# A helical minibinder against a DUF4430 domain-containing protein

The starting design is a 63-residue minibinder with three helices, set against a DUF4430 domain-containing protein from Percomorphaceae. The target sequence may represent just one domain of that protein. All structures and outcomes here are computed predictions, and none has been tested experimentally.

Target sequence: MATLLPAALLLLLLPGSPAQDSTERSFSIVVSNSVTNAPSRTFKASVPFRGILLGGMRRLQDSDDGFRFEYKEDVNYGPFLESVNELAGCPDDRTYWELLVKKPNSQVLRPDVGIGCYIPSAGDEIILNFTKY

Starting design: SNPELDEMAKNPIPMLAQQSGPRAKEMAERILEELRLYREAGLVTEEQFEATRRFIEEVARSQ

Co-folded model of the target and the binder:
Amino acid sequence: MATLLPAALLLLLLPGSPAQDSTERSFSIVVSNSVTNAPSRTFKASVPFRGILLGGMRRLQDSDDGFRFEYKEDVNYGPFLESVNELAGCPDDRTYWELLVKKPNSQVLRPDVGIGCYIPSAGDEIILNFTKY
Amino acid sequence: SNPELDEMAKNPIPMLAQQSGPRAKEMAERILEELRLYREAGLVTEEQFEATRRFIEEVARSQ
């Protein structure tokens, strides 16, 4: 009376099984500054399958002391990225953190969604650019 | 400088700059509606209204 679950179902519960072969999405985060033209920094990042960019940014912050960020939640428009590496946007200077994505084919685009909704694809370069509006 | 316009620019405009697509359009429309209410209340002049409206639309379009 030891088999309440079929062996095939138990295989689905093991790590690394074909049914569990949902892989992490590896991408990079590039922190740049168009206001000062300081050299950019590139970080390796990842999300789980269907993970959102905000989750990848939190994971990176937890694992790499060289990356920190702050955001505020807006009830209507989602997370607003306020600062990266202790550099905050300033309304008086018209500075803010711009989100761009460089795809593996080198096309640079501005996604229709922000850090709270964007789902990175493998090989994406997420550009967090300090710039003026 | 008009303090009511400065207040508007400090709170929502950086957030608008960071939005894209339909969210940017929706947010810009809400900011513009508030600006129209300021004009109707006499808190901004017609010249200030038009300059601020153009700025909001430029921020939304360039994103």

Helix 1 of the binder lies across a largely aromatic surface. Ile13, Pro14, Met15 and Ala17 together cover target Asp74, Tyr77, Phe80, Pro91, Tyr96 and Tyr133, while Gln18 hydrogen-bonds to the target backbone at Leu81 and Trp97. In the following loop, Ser20 bonds to target Arg110 and the backbone of target Pro111.

Helix 2 meets target Tyr77 through Met27 and Arg30. From helix 3, Phe55 and Val59 rest against target Tyr133, and the terminal Gln63 hydrogen-bonds to target Tyr96 and Arg110.

Each variant is made from, and compared with, the best design so far, called the template. Residues belong to the binder unless assigned to the target.

## Gln19 to Ser and Phe55 to Tyr

With Gln19 to Ser and Phe55 to Tyr, the variant ranks far worse. In the template, Gln19 only grazes target Tyr77 and Arg110, whereas Phe55 lies against target Arg94 and Tyr133. The variant cannot be placed reliably on the target. An added hydroxyl may fit poorly at position 55, but either replacement could be responsible.

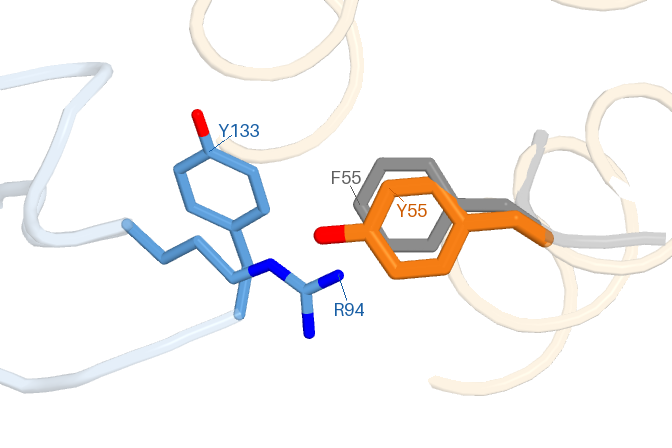
Phe55 to Tyr, overlaid on the template's pose beside target Arg94 and Tyr133, with the old side chain gray, the new one orange and target residues blue. These views use one predicted model apiece and draw its polar contacts as dashes; the discussion ignores those that don't recur across predictions.

## Ser62 to Gln

Changing Ser62 to Gln leaves predicted affinity about the same. The serine, in the binder's tail, has no steady partner. The longer glutamine just brushes target Tyr133, while neighboring Gln63 loses its hydrogen bond to target Tyr96. The starting design remains the template.

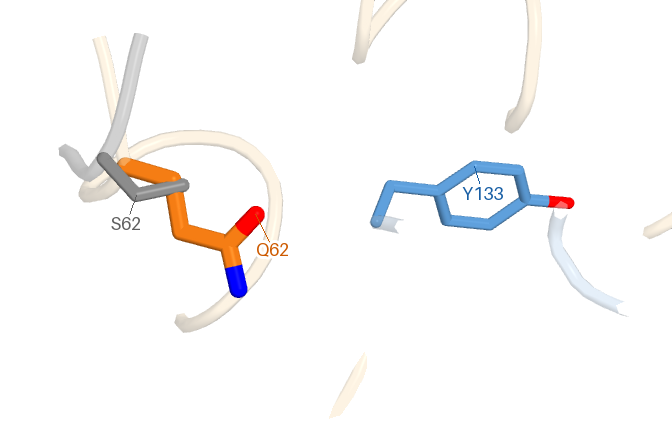
Ser62 to Gln, with target Tyr133.

## Arg23 to Ile and Gln63 to Glu

Predicted affinity decreases sharply with Arg23 to Ile and Gln63 to Glu. Arg23, in helix 2, has only marginal contact with target Asn76 and Tyr77, while Gln63 bonds to target Tyr96 and Arg110. Glutamate might seem a natural partner for arginine, but it lacks the amide's hydrogen-bond donor and costs more to remove from water. No dependable complex emerges, so the cause stays open.

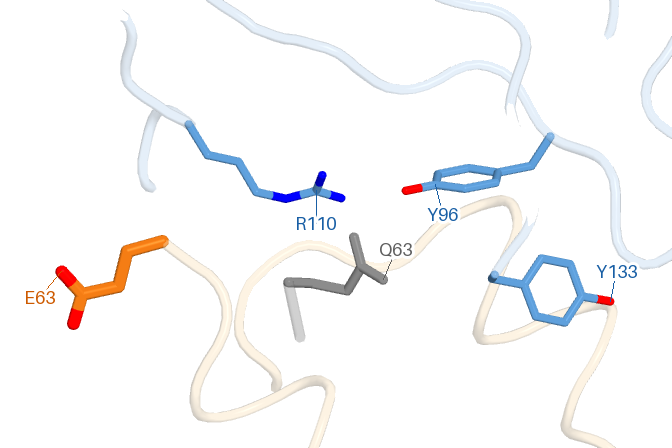
Gln63 to Glu, overlaid on the template's pose with target Tyr96, Arg110 and Tyr133.

## Ala17 to Arg

The single replacement Ala17 to Arg ranks far worse. The alanine nestles against target Tyr96 and Tyr133, and its backbone hydrogen-bonds to target Arg110. With arginine, the binder's position becomes uncertain. The likely reason is that a space suited to a methyl group cannot take a long, charged side chain.

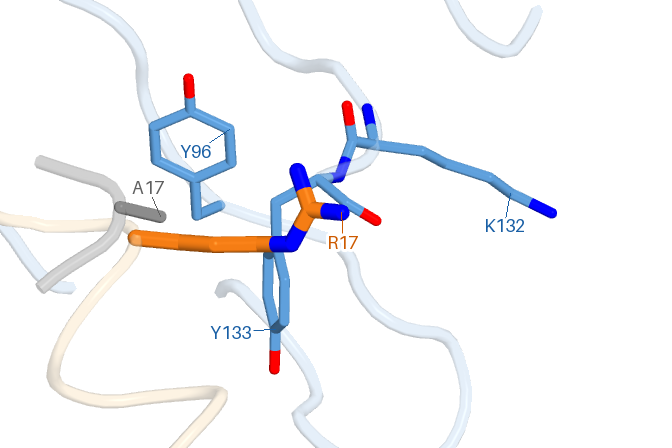
Ala17 to Arg, overlaid on the template's pose with target Tyr96, Lys132 and Tyr133.

## Ile13 to Met and Glu26 to Tyr

Together, Ile13 to Met and Glu26 to Tyr leave the ranking essentially unchanged. Methionine meets target Tyr133 as isoleucine does. Tyr26 settles against target Tyr77, which the glutamate hardly reaches, but Arg30 loses its hydrogen bond to that same residue. Gain and loss may cancel, and neither replacement is kept.

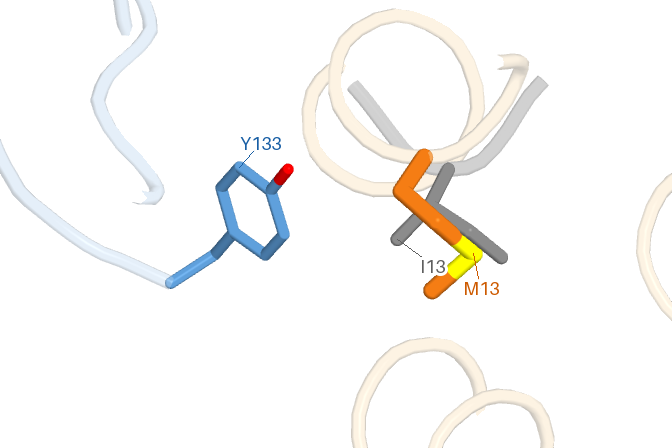
Ile13 to Met, with target Tyr133.

## Met15 to Gln

Changing Met15 to Gln greatly decreases predicted affinity. Methionine lies across Asp74, Tyr77 and Phe80 on the target's strands, and the variant has no trustworthy placement. Glutamine is similar in length, so the loss probably reflects chemistry: a polar amide is a poor substitute for a hydrophobic thioether beside aromatic rings.

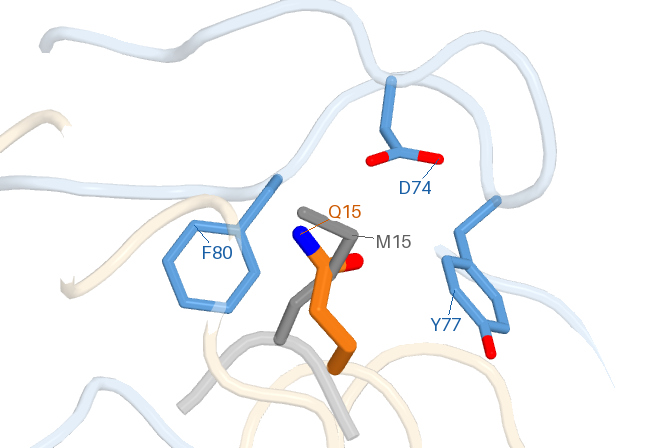
Met15 to Gln, with target Asp74, Tyr77 and Phe80.

## Glu7 to Asp and Asn11 to Lys

The variant carrying Glu7 to Asp and Asn11 to Lys ranks better. Neither original helix 1 residue holds a steady contact, nor does Asp7. Lys11, however, forms a salt bridge with target Asp74, while Ile13 slips away from target Tyr133. The new charge pair is a plausible source of the gain, although it is not tested alone. Both replacements enter the template.

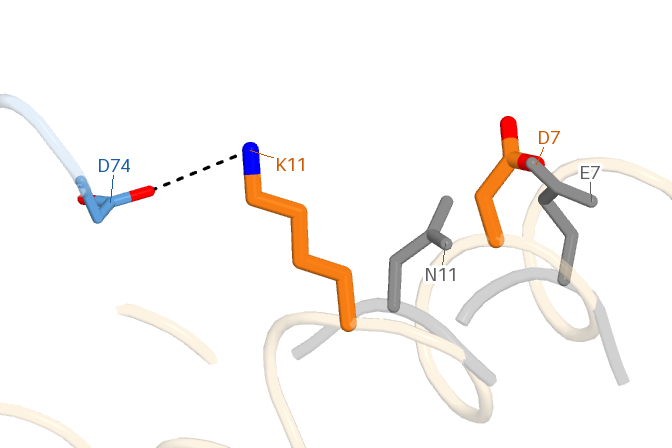
Asn11 to Lys and Glu7 to Asp, with target Asp74.

## Ser62 to Gln, with Asp7 and Lys11 in place

On this template, Ser62 to Gln makes no appreciable difference to predicted affinity. A serine without steady contacts again gives way to a glutamine that only skims target Tyr133, apparently too lightly to matter. The template keeps serine.

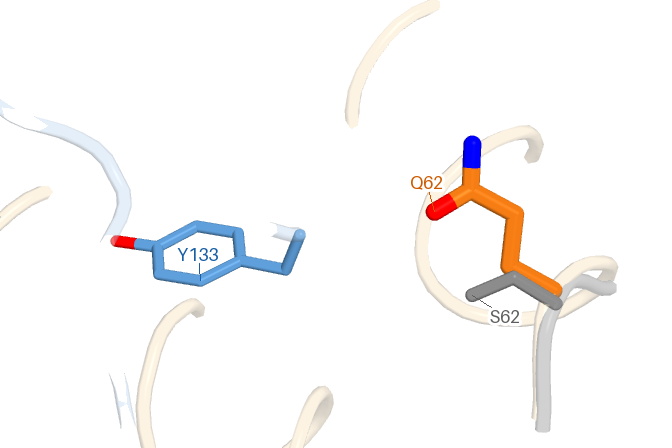
Ser62 to Gln, beside target Tyr133.

## Ala17 to Arg and Met27 to Ile

Combining Ala17 to Arg with Met27 to Ile ranks far worse. In the template, Ala17 sits against target Tyr96 and Tyr133, and Met27 against target Tyr77. The variant yields no reliable arrangement. Arg17 was damaging alone and could account for this result, so little can be learned about Ile27.

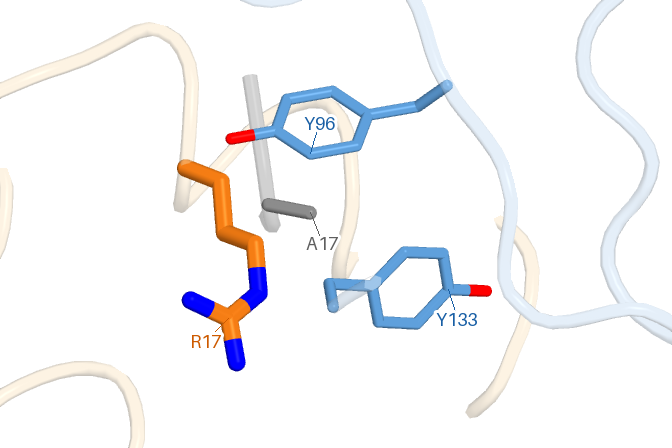
Ala17 to Arg, with target Tyr96 and Tyr133.

## Pro14 to Val and Ser20 to His

A large decrease in predicted affinity follows Pro14 to Val and Ser20 to His. Pro14 contacts target Tyr133 in this template, and Ser20 hydrogen-bonds to target Arg110. The new contacts cannot be read, because the docking is uncertain. Histidine may crowd the serine's site, or branched valine may fail to reproduce the shape of the proline ring.

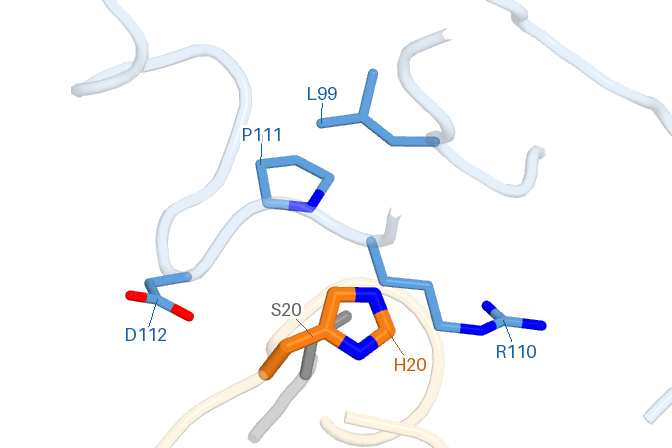
Ser20 to His, with target Leu99, Arg110, Pro111 and Asp112.

## Pro14 to Phe and Met27 to Gly

With Pro14 to Phe and Met27 to Gly, the design ranks far worse. Phenylalanine trades the proline's contact with target Tyr133 for target Phe80, Pro91 and Tyr96, and glycine gives up target Tyr77. The binder shifts, and Gln18 loses both its packing against target Leu81 and its hydrogen bond to that backbone. The large ring may lever helix 1 out of position, while glycine may also weaken helix 2.

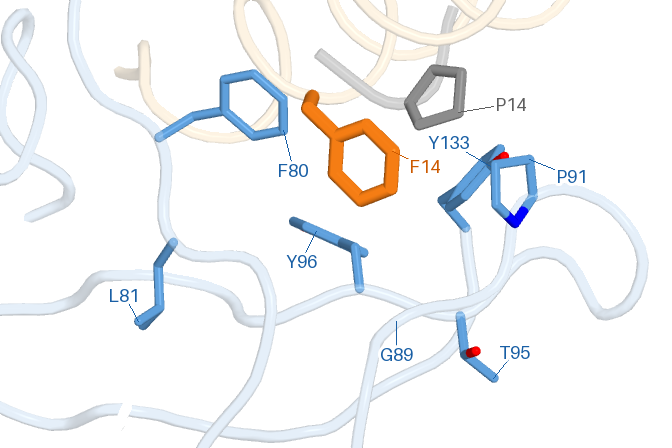
Pro14 to Phe, among target residues including Phe80, Leu81, Pro91, Tyr96 and Tyr133.

## Lys11 to Arg and Met15 to Tyr

Predicted affinity decreases when Lys11 to Arg accompanies Met15 to Tyr. Arginine keeps the positive charge but loses the salt bridge to target Asp74. Tyr15 retains target Asp74 and Phe80 but not Tyr77, and Ile13 regains target Tyr133. The missing charge pair, the stiffer side chain at position 15, or both may explain the decline.

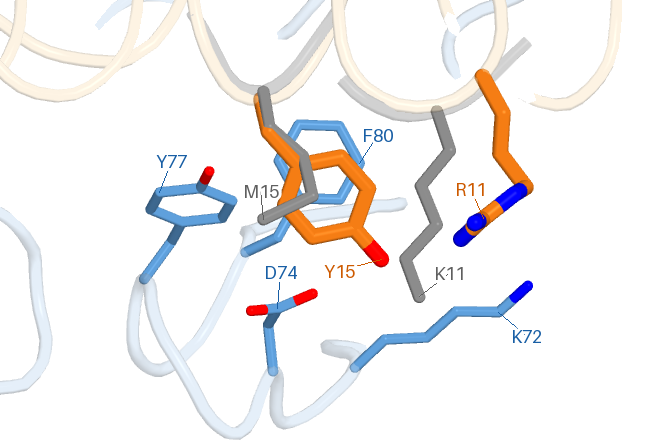
Met15 to Tyr and Lys11 to Arg, with target Lys72, Asp74, Tyr77 and Phe80.

## Lys10 to His and Met15 to Val

The pairing of Lys10 to His and Met15 to Val ranks worse. Where lysine scarcely reaches target Pro91, histidine rests on it and hydrogen-bonds to target Asp92. Val15 keeps target Asp74 and Phe80 but lets go of target Tyr77, which Gln19 now contacts. Short, branched valine suits a helix less well than methionine and may fill this site poorly enough to outweigh the added contacts.

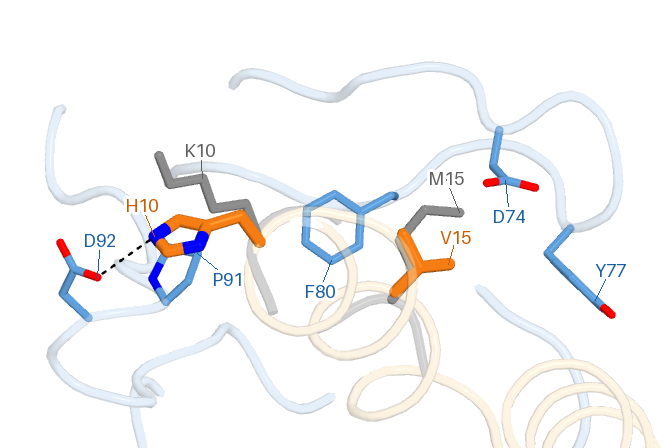
Met15 to Val and Lys10 to His, with target Asp74, Tyr77, Phe80, Pro91 and Asp92.

## Ala17 to Glu and Phe55 to Tyr

Ala17 to Glu with Phe55 to Tyr decreases predicted affinity steeply. Both original side chains contact target Tyr133, and the variant has no well-defined position. Glutamate, like arginine, would put bulk and charge where a methyl group meets aromatic rings. However, Tyr55 also appeared in an earlier variant that ranked far worse, so the effects cannot be separated.

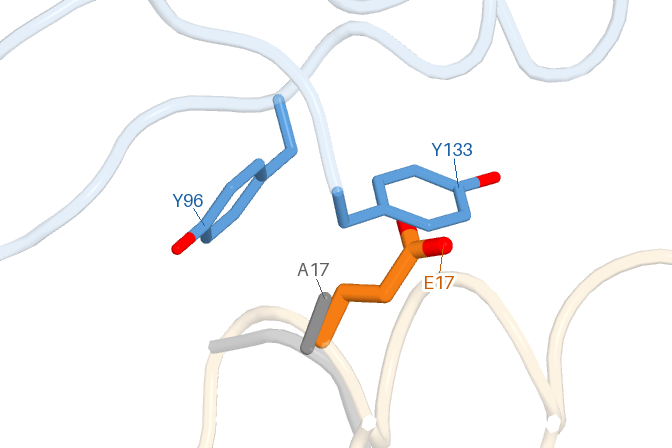
Ala17 to Glu, overlaid on the template's pose with target Tyr96 and Tyr133.

## Pro12 to Asn and Ala24 to Lys

Predicted affinity increases with Pro12 to Asn and Ala24 to Lys. Position 12 has no steady target contact before or after. Ala24 has none either, and its replacement brings a like charge near target Arg110, so these local contacts do not explain the gain.

Elsewhere, Lys10 forms a salt bridge with target Asp92, Ile13 returns to target Tyr133, and the Gln63 backbone bonds to target Arg110, while Met15 leaves target Tyr77. Removing a proline may let helix 1 settle differently, though neither replacement is isolated. Both are carried forward.

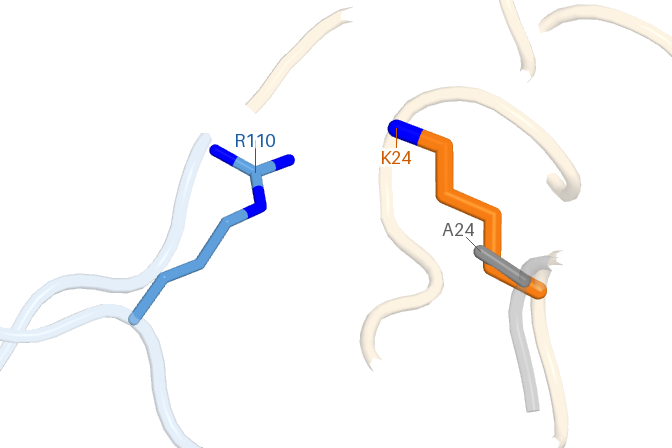
Ala24 to Lys, with target Arg110.

## Ser62 to Gln, with Asn12 and Lys24 in place

On this template, Ser62 to Gln ranks better. Serine still lacks a steady partner, but glutamine now lies properly against target Tyr133. Glu58 gains a salt bridge with target Arg94, while Arg30 loses packing against target Tyr77. The same replacement was neutral twice, which suggests that the changes at positions 12 and 24 alter how the tail meets the target. Gln62 joins the template.

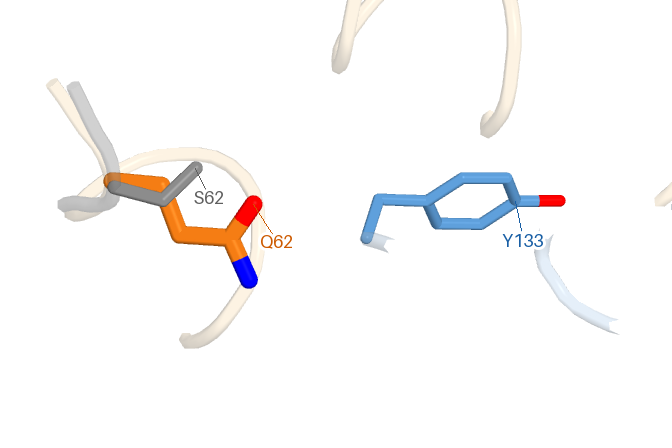
Ser62 to Gln, shown with target Tyr133.

## Met15 to Leu and Glu26 to Arg

Met15 to Leu together with Glu26 to Arg decreases predicted affinity. Leucine meets target Asp74 and Phe80 just as methionine does, and Arg26 gives up only a glancing contact with target Tyr77. The contacts offer little explanation. Leucine's branched shape may fit less closely, or the charge reversal may disturb helix 2.

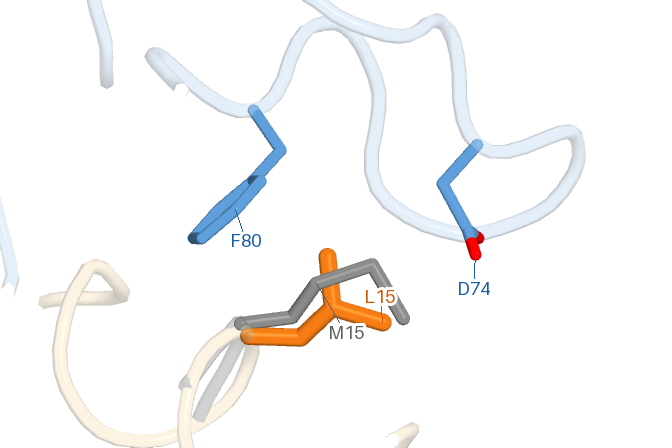
Met15 to Leu, with target Asp74 and Phe80.

## Pro14 to Arg and Glu58 to Thr

The variant with Pro14 to Arg and Glu58 to Thr ranks worse. Arginine keeps the proline's partners, target Phe80, Pro91 and Tyr133, and adds target Gly89, Cys90 and Tyr96, plus a salt bridge to target Glu82. Met15 also regains target Tyr77.

Against this, Thr58 cannot maintain the salt bridge to target Arg94, Lys10 leaves target Pro91, and Gln62 leaves target Tyr133. These losses, or the cost of confining a flexible arginine, may outweigh the wider footprint.

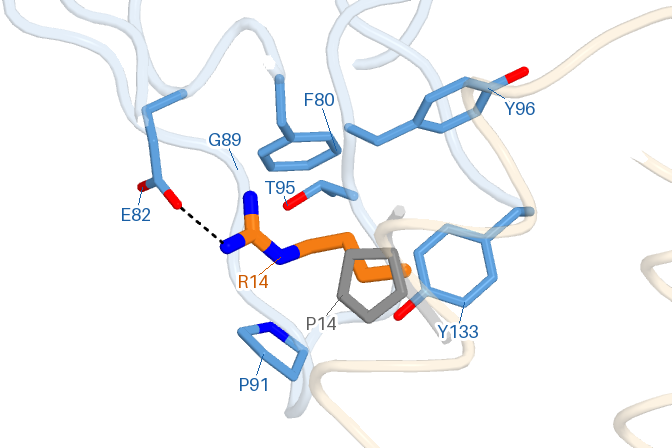
Pro14 to Arg, among target residues including Phe80, Glu82, Pro91, Tyr96 and Tyr133.

## The best design

The best design combines Glu7 to Asp, Asn11 to Lys, Pro12 to Asn, Ala24 to Lys and Ser62 to Gln. It ranks far better than the start, and its interface is predicted with confidence.

Final sequence: SNPELDDMAKKNIPMLAQQSGPRKKEMAERILEELRLYREAGLVTEEQFEATRRFIEEVARQQ

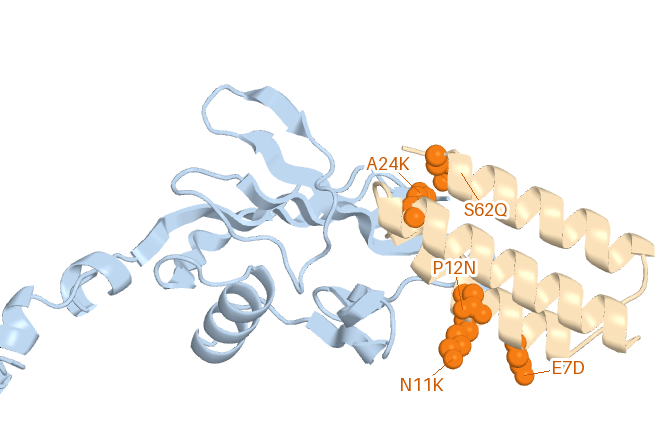
The final complex, with the target pale blue, the binder pale orange and side chains that differ from the start as orange spheres.

## What this target wants from a binder

The predictions favor a helix that presents compact, nonpolar side chains to target Phe80, Tyr96 and Tyr133. Pro14 and Ala17 fill that role, flanked by Ile13 and a flexible, hydrophobic Met15. Gln18, never varied, supplies an amide that bonds to the target backbone, and the small Ser20 fits beside target Arg110 and Pro111.

Around this center, the favored design covers target Tyr77 with Met27 and Arg30, and target Tyr133 with Phe55 and Gln62, the last helping in only one of the templates tried. Complementary charges pair Lys10 with target Asp92 and Glu58 with target Arg94. Lys11 bridges to target Asp74 when introduced, although that pair is not among the main contacts of the final complex.

The clearest things to avoid, each tested alone, are arginine at position 17 and glutamine at position 15. Paired replacements also caution, less conclusively, against glutamate at 17, tyrosine at 55, larger residues at 14, and branched or aromatic residues at 15. Overall, the predictions favor preserving the close fit of helix 1 and adding contacts around its edges.